# A nanobody against a DUF1330 domain-containing protein

The surface this nanobody covers is largely one face of a helix, where charged and polar side chains surround a small hydrophobic patch. It belongs to a DUF1330 domain-containing protein from Alphaproteobacteria.

Target sequence: MAIIDYTRAALDAADSTLAEAGPVYMVNLVRYRDQAIYEATFEAASDLPPCSGREAYFQRYARAFQTIARGEDYSVFWVGNVRGVLVGVAGEAWDDIVIVRYASFATLRRILENPAYAEQAAPHRHAALADWKFMVTTQPELPR

Starting nanobody: EVQLVESGGGLVQAGGSLRLSCVASGIPDLAFFMAWYRQPPGNERDWVATISGDSTNYADSVKGRFTVSRDNAKNTLYLQMNSLEPEDTATYYCWDLVRRIWGQGTLVTVSS

Computed backbone of the complex, before any changes:
């Protein structure tokens, strides 16, 4: 459960810092398991065929997330394949960067705090990912 | 084995319309993330459109003229192309981003 264990204090601090910010761009830097590994407590997994971590993330987690987030103002902003880490700690490796735009931090928080997210989406992300960085950013106003 | 087969290409006059299909086989369902790319003669593959579940994104050059859609019951991705221009002449490929598989392509020729 380490991936979903950010504290209420961290969420509250982000809310206060971002209260007047517009859209947030959530950066997901991910590394997949070779094979998705489901916890025994996720009973729905018994009906699922084996799959790669990548498929668990982009197929199973993505579908569950979209169902839960129906009606919320969000969109996939960018997906990039990480082809190398030119500067990092020894052994650092990543597979993809996925950037998702939310209309506000509150939009994201509402999705994450929906009980269905923990019950139906998060298990797929936990099964899929060996490593994960989850960072909130805002887009500065830039010259046109 | 997962396979993607494009169809619906051909010769069409400028201003005309064409609908491309991409049928996926060897999988239980169409990938959540699918895309269309095109390769003009003598050039590199260019991104055209992406569909992510129910969400779509388009290259600026095709916005308002092309529409990507999916029929999950038929495991088929579509590209509706309207107001075709000679610059749209290319081989069109579908791309399964989840499984990293390309189709074999279908040629679209737009004559002036």
């Amino acid at each position: 459960m380490a991936i979903i264990d950010y504290t209420r204090a961290a969420l509250d601090a982000a809310d206060s810092t971002l209260a007047e910010a517009g859209p947030v761009y959530m950066v997901n830097l991910v590394r997949y398991r070779d094979q998705a590994i489901y916890e025994a407590t996720f009973e729905a997994a018994s009906d699922l065929p084996p799959c790669s971590g990548r498929e668990a993330y982009f197929q199973r987690y993505a579908r569950a997330f979209q169902t839960i987030a129906r009606g919320e103002d969000y969109s996939v902003f960018w997906v990039g394949n990480v082809r190398g880490v030119l500067v990092g700690v020894a052994g650092e490796a990543w597979d993809d960067i996925v950037i998702v735009r939310y209309a506000s931090f509150a939009t994201l928080r509402r999705i994450l705090e929906n009980p269905a997210y923990a019950e139906q989406a998060a298990p797929h992300r936990h099964a899929a990912l060996a490593d994960w960085k989850f960072m909130v950013t805002t887009q500065p106003e830039l010259p046109r | 084995e997962v396979q993607l087969v494009e169809s619906g290409g051909g010769l069409v006059q400028a201003g005309g319309s064409l609908r491309l299909s991409c049928v996926a086989s060897g999988i239980p369902d169409l990938a959540f993330f699918m895309a269309w790319y095109r390769q003009p003669p003598g050039n590199e593959r260019d991104w055209v459109a992406t569909i992510s579940g129910d969400s779509t994104n388009y290259a600026d050059s095709v916005k308002g003229r092309f529409t990507v859609s999916r029929d999950n019951a038929k495991n088929t991705l579509y590209l509706q192309m309207n107001s075709l221009e000679p610059e749209d002449t290319a081989t069109y490929y579908c791309w399964d981003l989840v499984r990293r598989i390309w189709g074999q392509g279908t040629l679209v020729t737009v004559s002036s």

All structures here are computed, and each effect reflects a model's score for the interface rather than a measurement. Numbering runs sequentially along each chain and follows no antibody scheme. Target residues are always marked as such, and all others are the nanobody's. Each variant is made from the best design so far and compared with it.

## The binding loops and the target's charges

What happens when D29Y, V98E and R100L are combined? In CDR1, D29 hydrogen-bonds to target Q59 and forms a salt bridge with target R63. In CDR3, V98 rests on target E55 and F58 and bonds through its backbone to target R54. R100 pairs with target D96 but lies near the like charge of target R54.

Result: The variant is predicted to bind far worse, and the model cannot place it reliably. Losing salt bridges and putting an acid beside target E55 could both contribute.

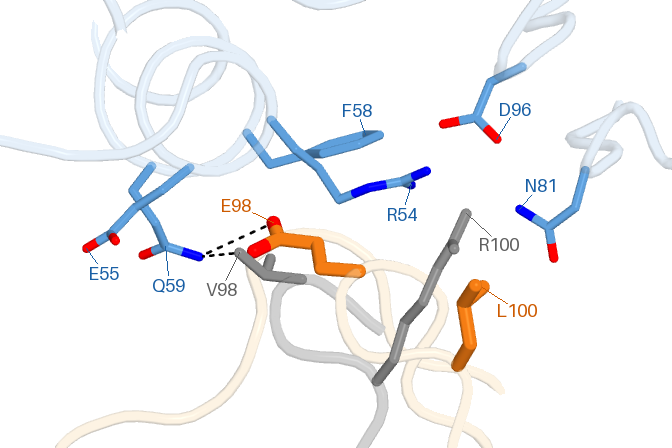
V98E and R100L near target R54, E55, F58 and D96, with old side chains gray, new ones orange and target residues blue. Dashes in these pictures mark polar contacts in a single prediction; the description keeps to bonds found in a majority of the models.

How do D54G, V98F and R100Q fare? D54, in CDR2, only grazes target Q66. V98 lies against target E55 and F58, and R100 sits between the opposite charges of target R54 and D96.

Result: This set is far inferior by the score, with no dependable binding geometry. Phenylalanine may be too bulky for the valine's place, though the effects cannot be separated.

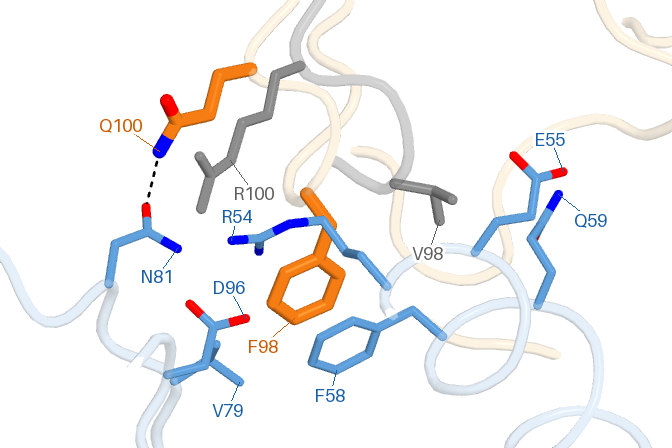
V98F and R100Q with target R54, E55, F58 and D96.

Does P28R make a difference? P28, in CDR1, has no consistent contact with the target.

Result: The score is essentially unchanged, and the change is not kept. Arginine finds no lasting partner either, which probably explains the indifference.

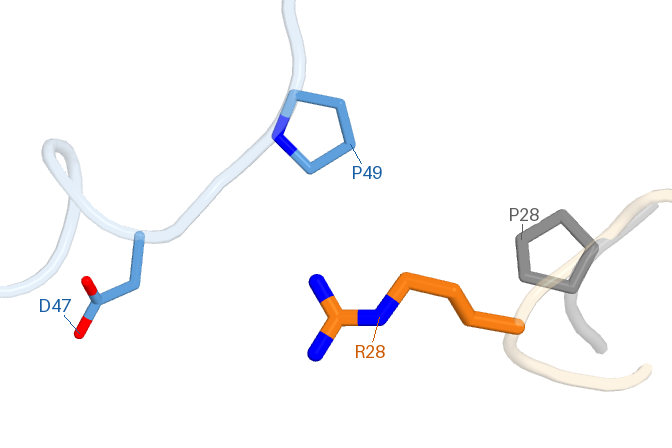
P28R with target D47 and P49.

What about D29K, D54F and R100Q together? D29 pairs with target R63, D54 brushes target Q66, and R100 pairs with target D96.

Result: The combination is predicted to destabilize the complex severely, leaving its arrangement uncertain. Lysine at 29 would turn attraction to target R63 into repulsion, one plausible cause among several.

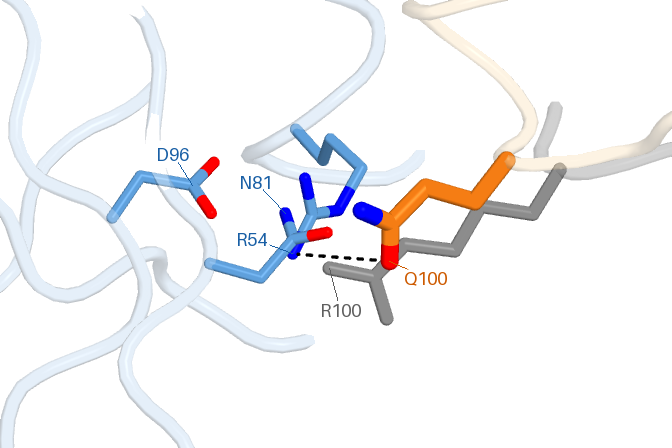
R100Q with target R54, N81 and D96.

## CDR1 and CDR2 around the hydrophobic patch

What does F33D do? The ring of F33, in CDR1, sits against target F58 and A62.

Result: Predicted binding is worse, and no reliable placement emerges. Aspartate probably suits this nonpolar spot poorly, since it offers less surface and its charge is costly to bury.

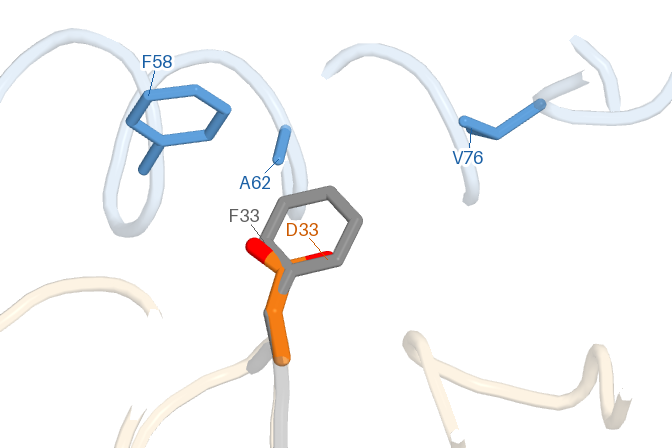
F33D laid onto the earlier design's pose, with target F58, A62 and V76.

How does S52L affect the complex? S52, in CDR2, makes only glancing contact with target Q66.

Result: The variant scores about level with the best design so far and is set aside. Leucine reaches target V76 on a strand, while F33 loses contact with target A62, so gain and loss may cancel.

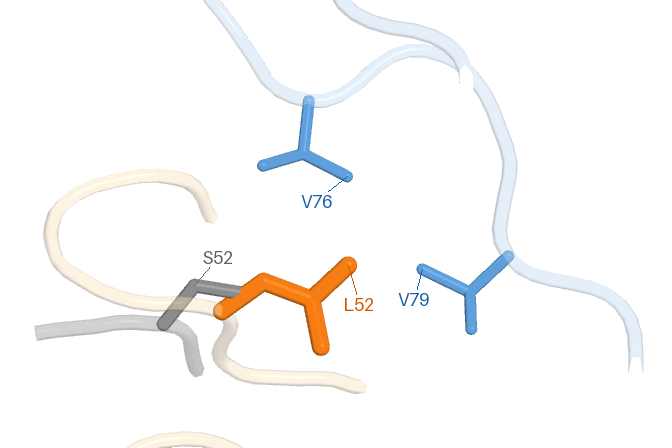
S52L with target V76 and V79.

What follows from L30Y? L30, in CDR1, hydrogen-bonds to target Q59 through its backbone.

Result: Tyrosine is predicted to bind far worse, with no trustworthy pose. Although the bond belongs to the backbone, a large ring might distort the loop that presents it.

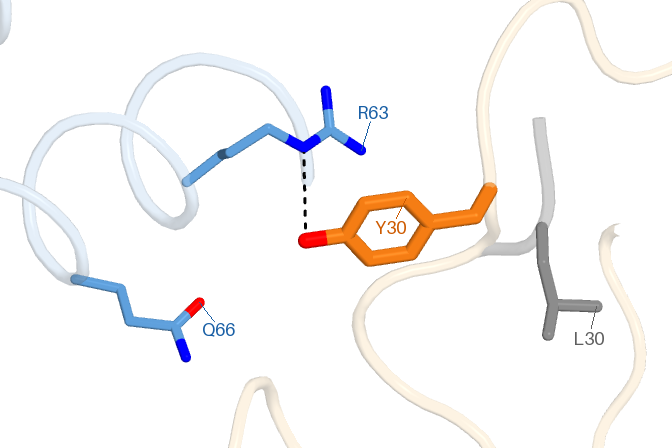
L30Y with target R63 and Q66.

What is the effect of F32I, F33L and V98F? F32 lies across target Q59, A62, R63 and Q66, with a backbone bond to that Q59. F33 covers target F58 and A62, and V98 meets target E55 and F58.

Result: The score falls steeply, and the model settles on no clear complex. All the replacements are hydrophobic, which suggests that shape matters as well as nonpolar character.

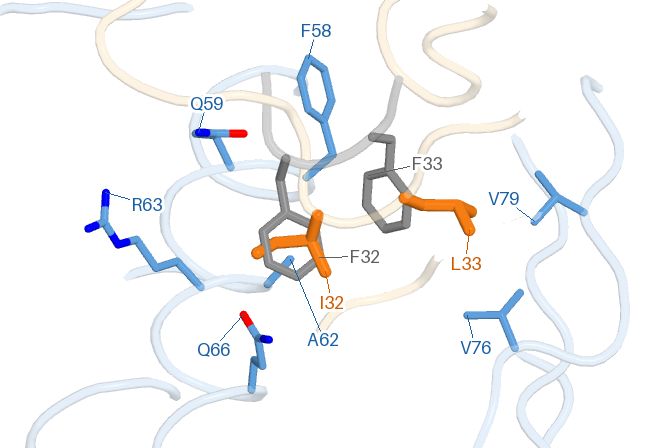
F32I and F33L with target F58, Q59, A62, R63 and Q66.

## CDR3 beside target R54

How does L97N compare? L97, in CDR3, makes a backbone hydrogen bond to target R54.

Result: The change is predicted to stabilize the complex, and this variant becomes the best design so far. N97 keeps the backbone bond, and the differences appear elsewhere. F32 gains packing on target F58 and loses it on target Q59, F33 trades target A62 for target V79, and S52 meets target V76. A smaller, polar residue may let the nanobody settle differently.

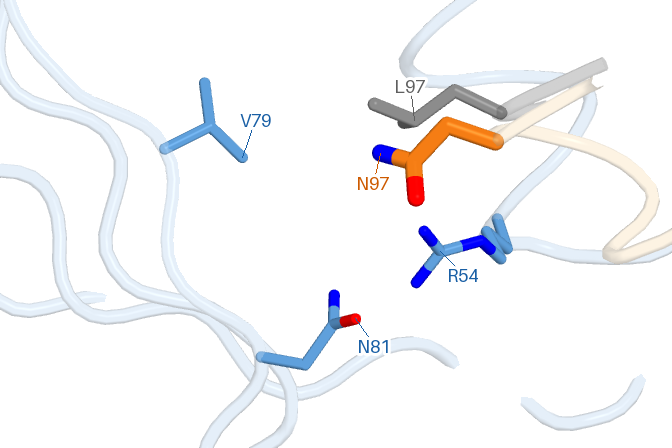
L97N with target R54, V79 and N81.

## The loops along the helix and strands

With N97 in place, what does A31S do? A31, in CDR1, lightly touches target Q59 and R63.

Result: Serine is inferior by the score. Its own contacts stay just as light, but D29 loses its hydrogen bond to target Q59 and F32 comes away from target Q66. The hydroxyl may nudge the loop out of position.

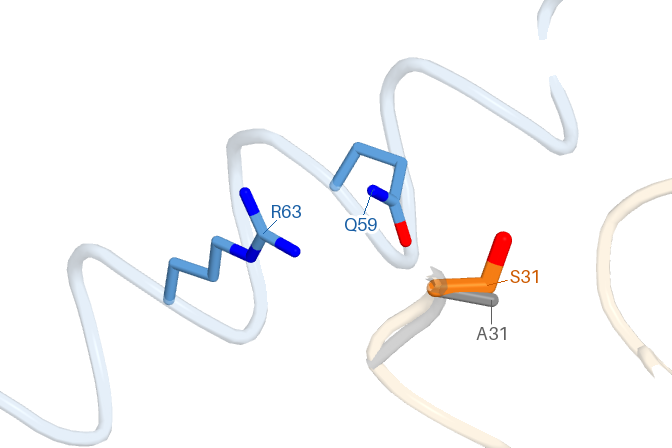
A31S with target Q59 and R63.

What comes of D29N, G53S and R100G? D29 bonds to target Q59 and R63, and G53, in CDR2, skims target Q66. R100 remains near the positive charge of target R54.

Result: Predicted binding is much worse, and the pose is unresolved. Asparagine cannot form the salt bridge with target R63, and exchanging glycines may alter both of the other loops.

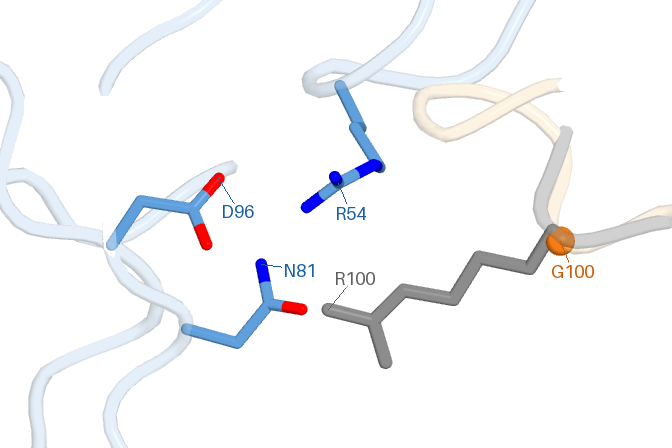
R100G laid onto the earlier design's pose, with target R54, N81 and D96.

How do N97G, R99Q and R100D perform? N97 bonds through its backbone to target R54, R99 forms a salt bridge with target E55, and R100 lies close to target R54.

Result: A large destabilization is predicted, with no credible placement. An acid at 100 might complement target R54, but any benefit could be outweighed by a looser loop and the loss of the pairing with target E55.

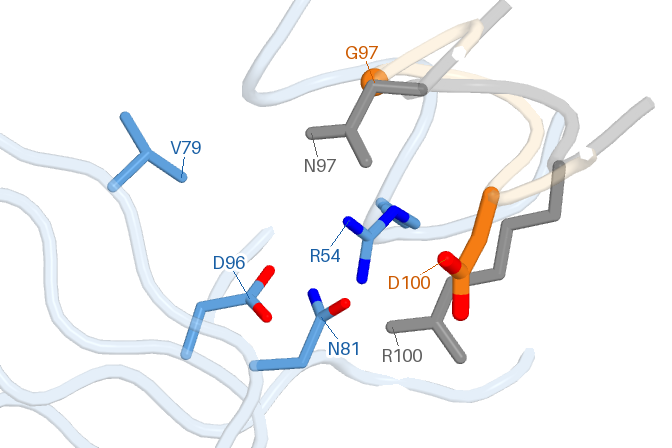
N97G and R100D with target R54, V79, N81 and D96.

What does F32L do on its own? F32 now spans target F58, A62, R63 and Q66, and its backbone bonds to target Q59.

Result: Leucine is predicted to bind worse. It keeps the backbone bond but packs only against target A62. L30 loses a backbone bond to target R63, F33 leaves target V79, and S52 leaves target V76. The broad ring seems to seat the neighboring residues as well as itself.

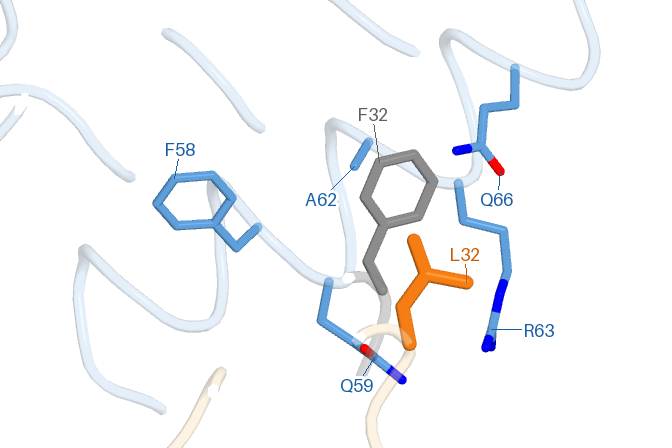
F32L with target F58, Q59, A62, R63 and Q66.

What happens with S52R? S52 now rests against target V76.

Result: Arginine is far inferior by the score, and the model finds no convincing fit. A long, charged side chain is probably hard to accommodate against this nonpolar neighbor.

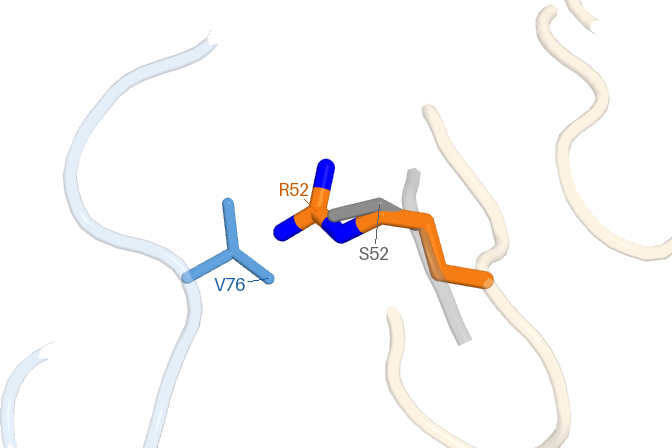
S52R with target V76.

How does the set F33Y, S52D and R100N fare? F33 contacts target F58 and V79, S52 contacts target V76, and R100 neighbors target R54.

Result: These changes are predicted to destabilize the complex greatly, and no firm pose results. A hydroxyl and a carboxylate facing hydrophobic residues may be responsible, though neither is tested alone.

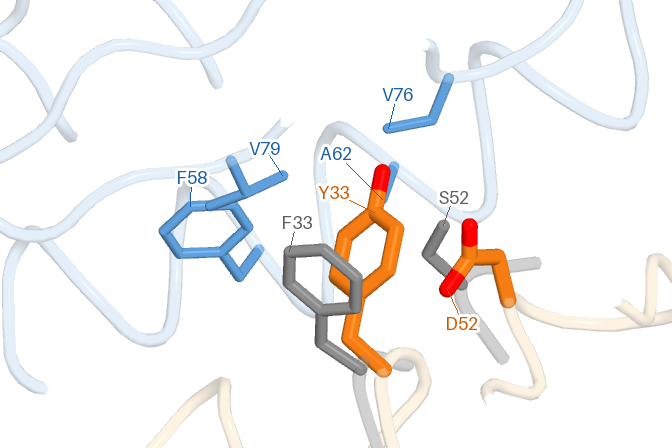
F33Y and S52D with target F58, A62, V76 and V79.

What do D29K, L30F and V98H do together? D29 bonds to target Q59 and R63, as does the backbone of L30. V98 lies on target F58 and Q59, with its backbone bonded to target R54.

Result: The variant is predicted to bind much worse, and its position is uncertain. Charge reversal beside target R63 and crowding by the new rings are both possible causes.

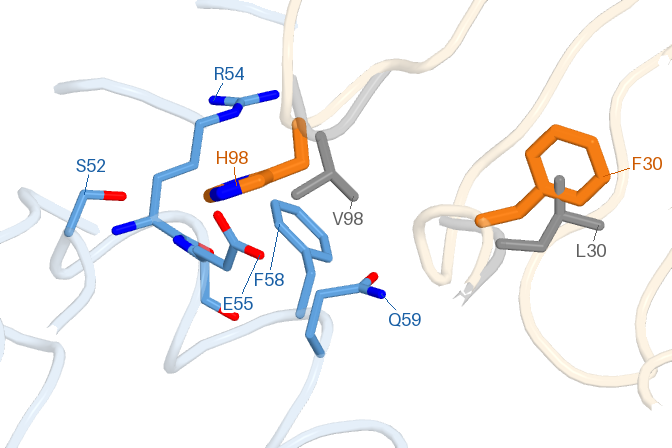
V98H and L30F laid onto the earlier design's pose, with target R54, E55, F58 and Q59.

What is the outcome of D29E, L30I and S52L? D29 has its hydrogen bond to target Q59 and its salt bridge with target R63. The L30 backbone bonds to those same residues, and S52 touches target V76.

Result: The variant is far superior by the score and becomes the best design so far. E29 gives up the bond to target Q59 but keeps the salt bridge and packs along target R63. I30 retains the backbone bonds, and L52 contacts target F58 as well as V76.

Elsewhere, D54 now packs against target Q66 and bonds to it through the backbone, and N97 adds a hydrogen bond to target R54. Framework residue R70 no longer sits near the like charge of target R63, while S55 loses its contacts with target V76. Keeping the acid while extending the hydrophobic contact may explain the gain, but no single change can be credited. S52L alone made little difference in the starting design.

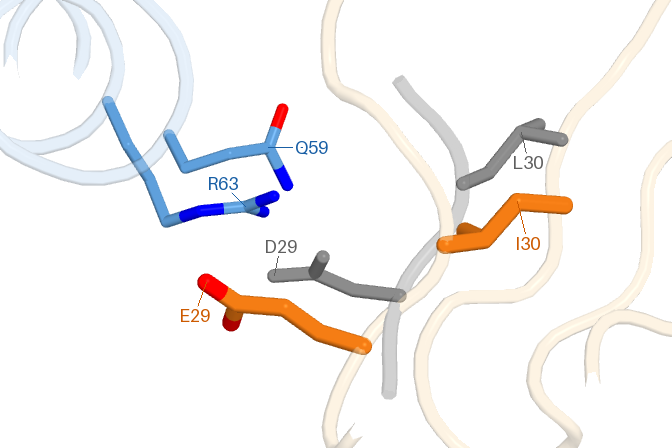
D29E and L30I with target Q59 and R63.

## What the target wants from a binder

The best design overall carries D29E, L30I, S52L and L97N. It is predicted to bind far better than the start, and its interface is modelled with confidence.

Final nanobody: EVQLVESGGGLVQAGGSLRLSCVASGIPEIAFFMAWYRQPPGNERDWVATILGDSTNYADSVKGRFTVSRDNAKNTLYLQMNSLEPEDTATYYCWDNVRRIWGQGTLVTVSS

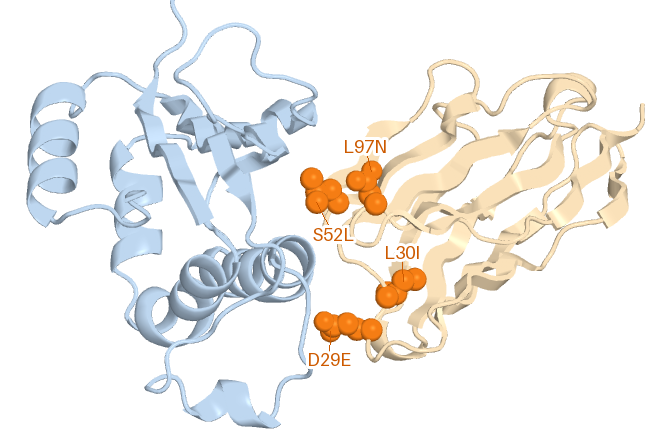
The whole final complex, with the target pale blue, the nanobody pale orange and the side chains that differ from the start as orange spheres.

The predictions favor a hydrophobic center over target F58 and A62, reaching toward target V76. Phenylalanine suits positions 32 and 33, and leucine fits at 52 in the final combination. Valine stays at 98, although its replacements are only tested alongside other changes.

Around that center, they favor an acid at 29 for target R63 and retain R99 for target E55 and D54 for target Q66. Asparagine is preferred to leucine at 97, beside target R54. An aliphatic residue at 30 and alanine at 31 appear to keep CDR1 placed for its bonds to the target helix.

The clearest things to avoid, according to the predictions, are tyrosine at 30, serine at 31, leucine at 32, aspartate at 33 and arginine at 52. Every variant that removes the acid at 29 or replaces R100 also scores far worse, despite the like charge R100 faces. Those variants all carry other changes, so they justify caution without showing that either residue is essential.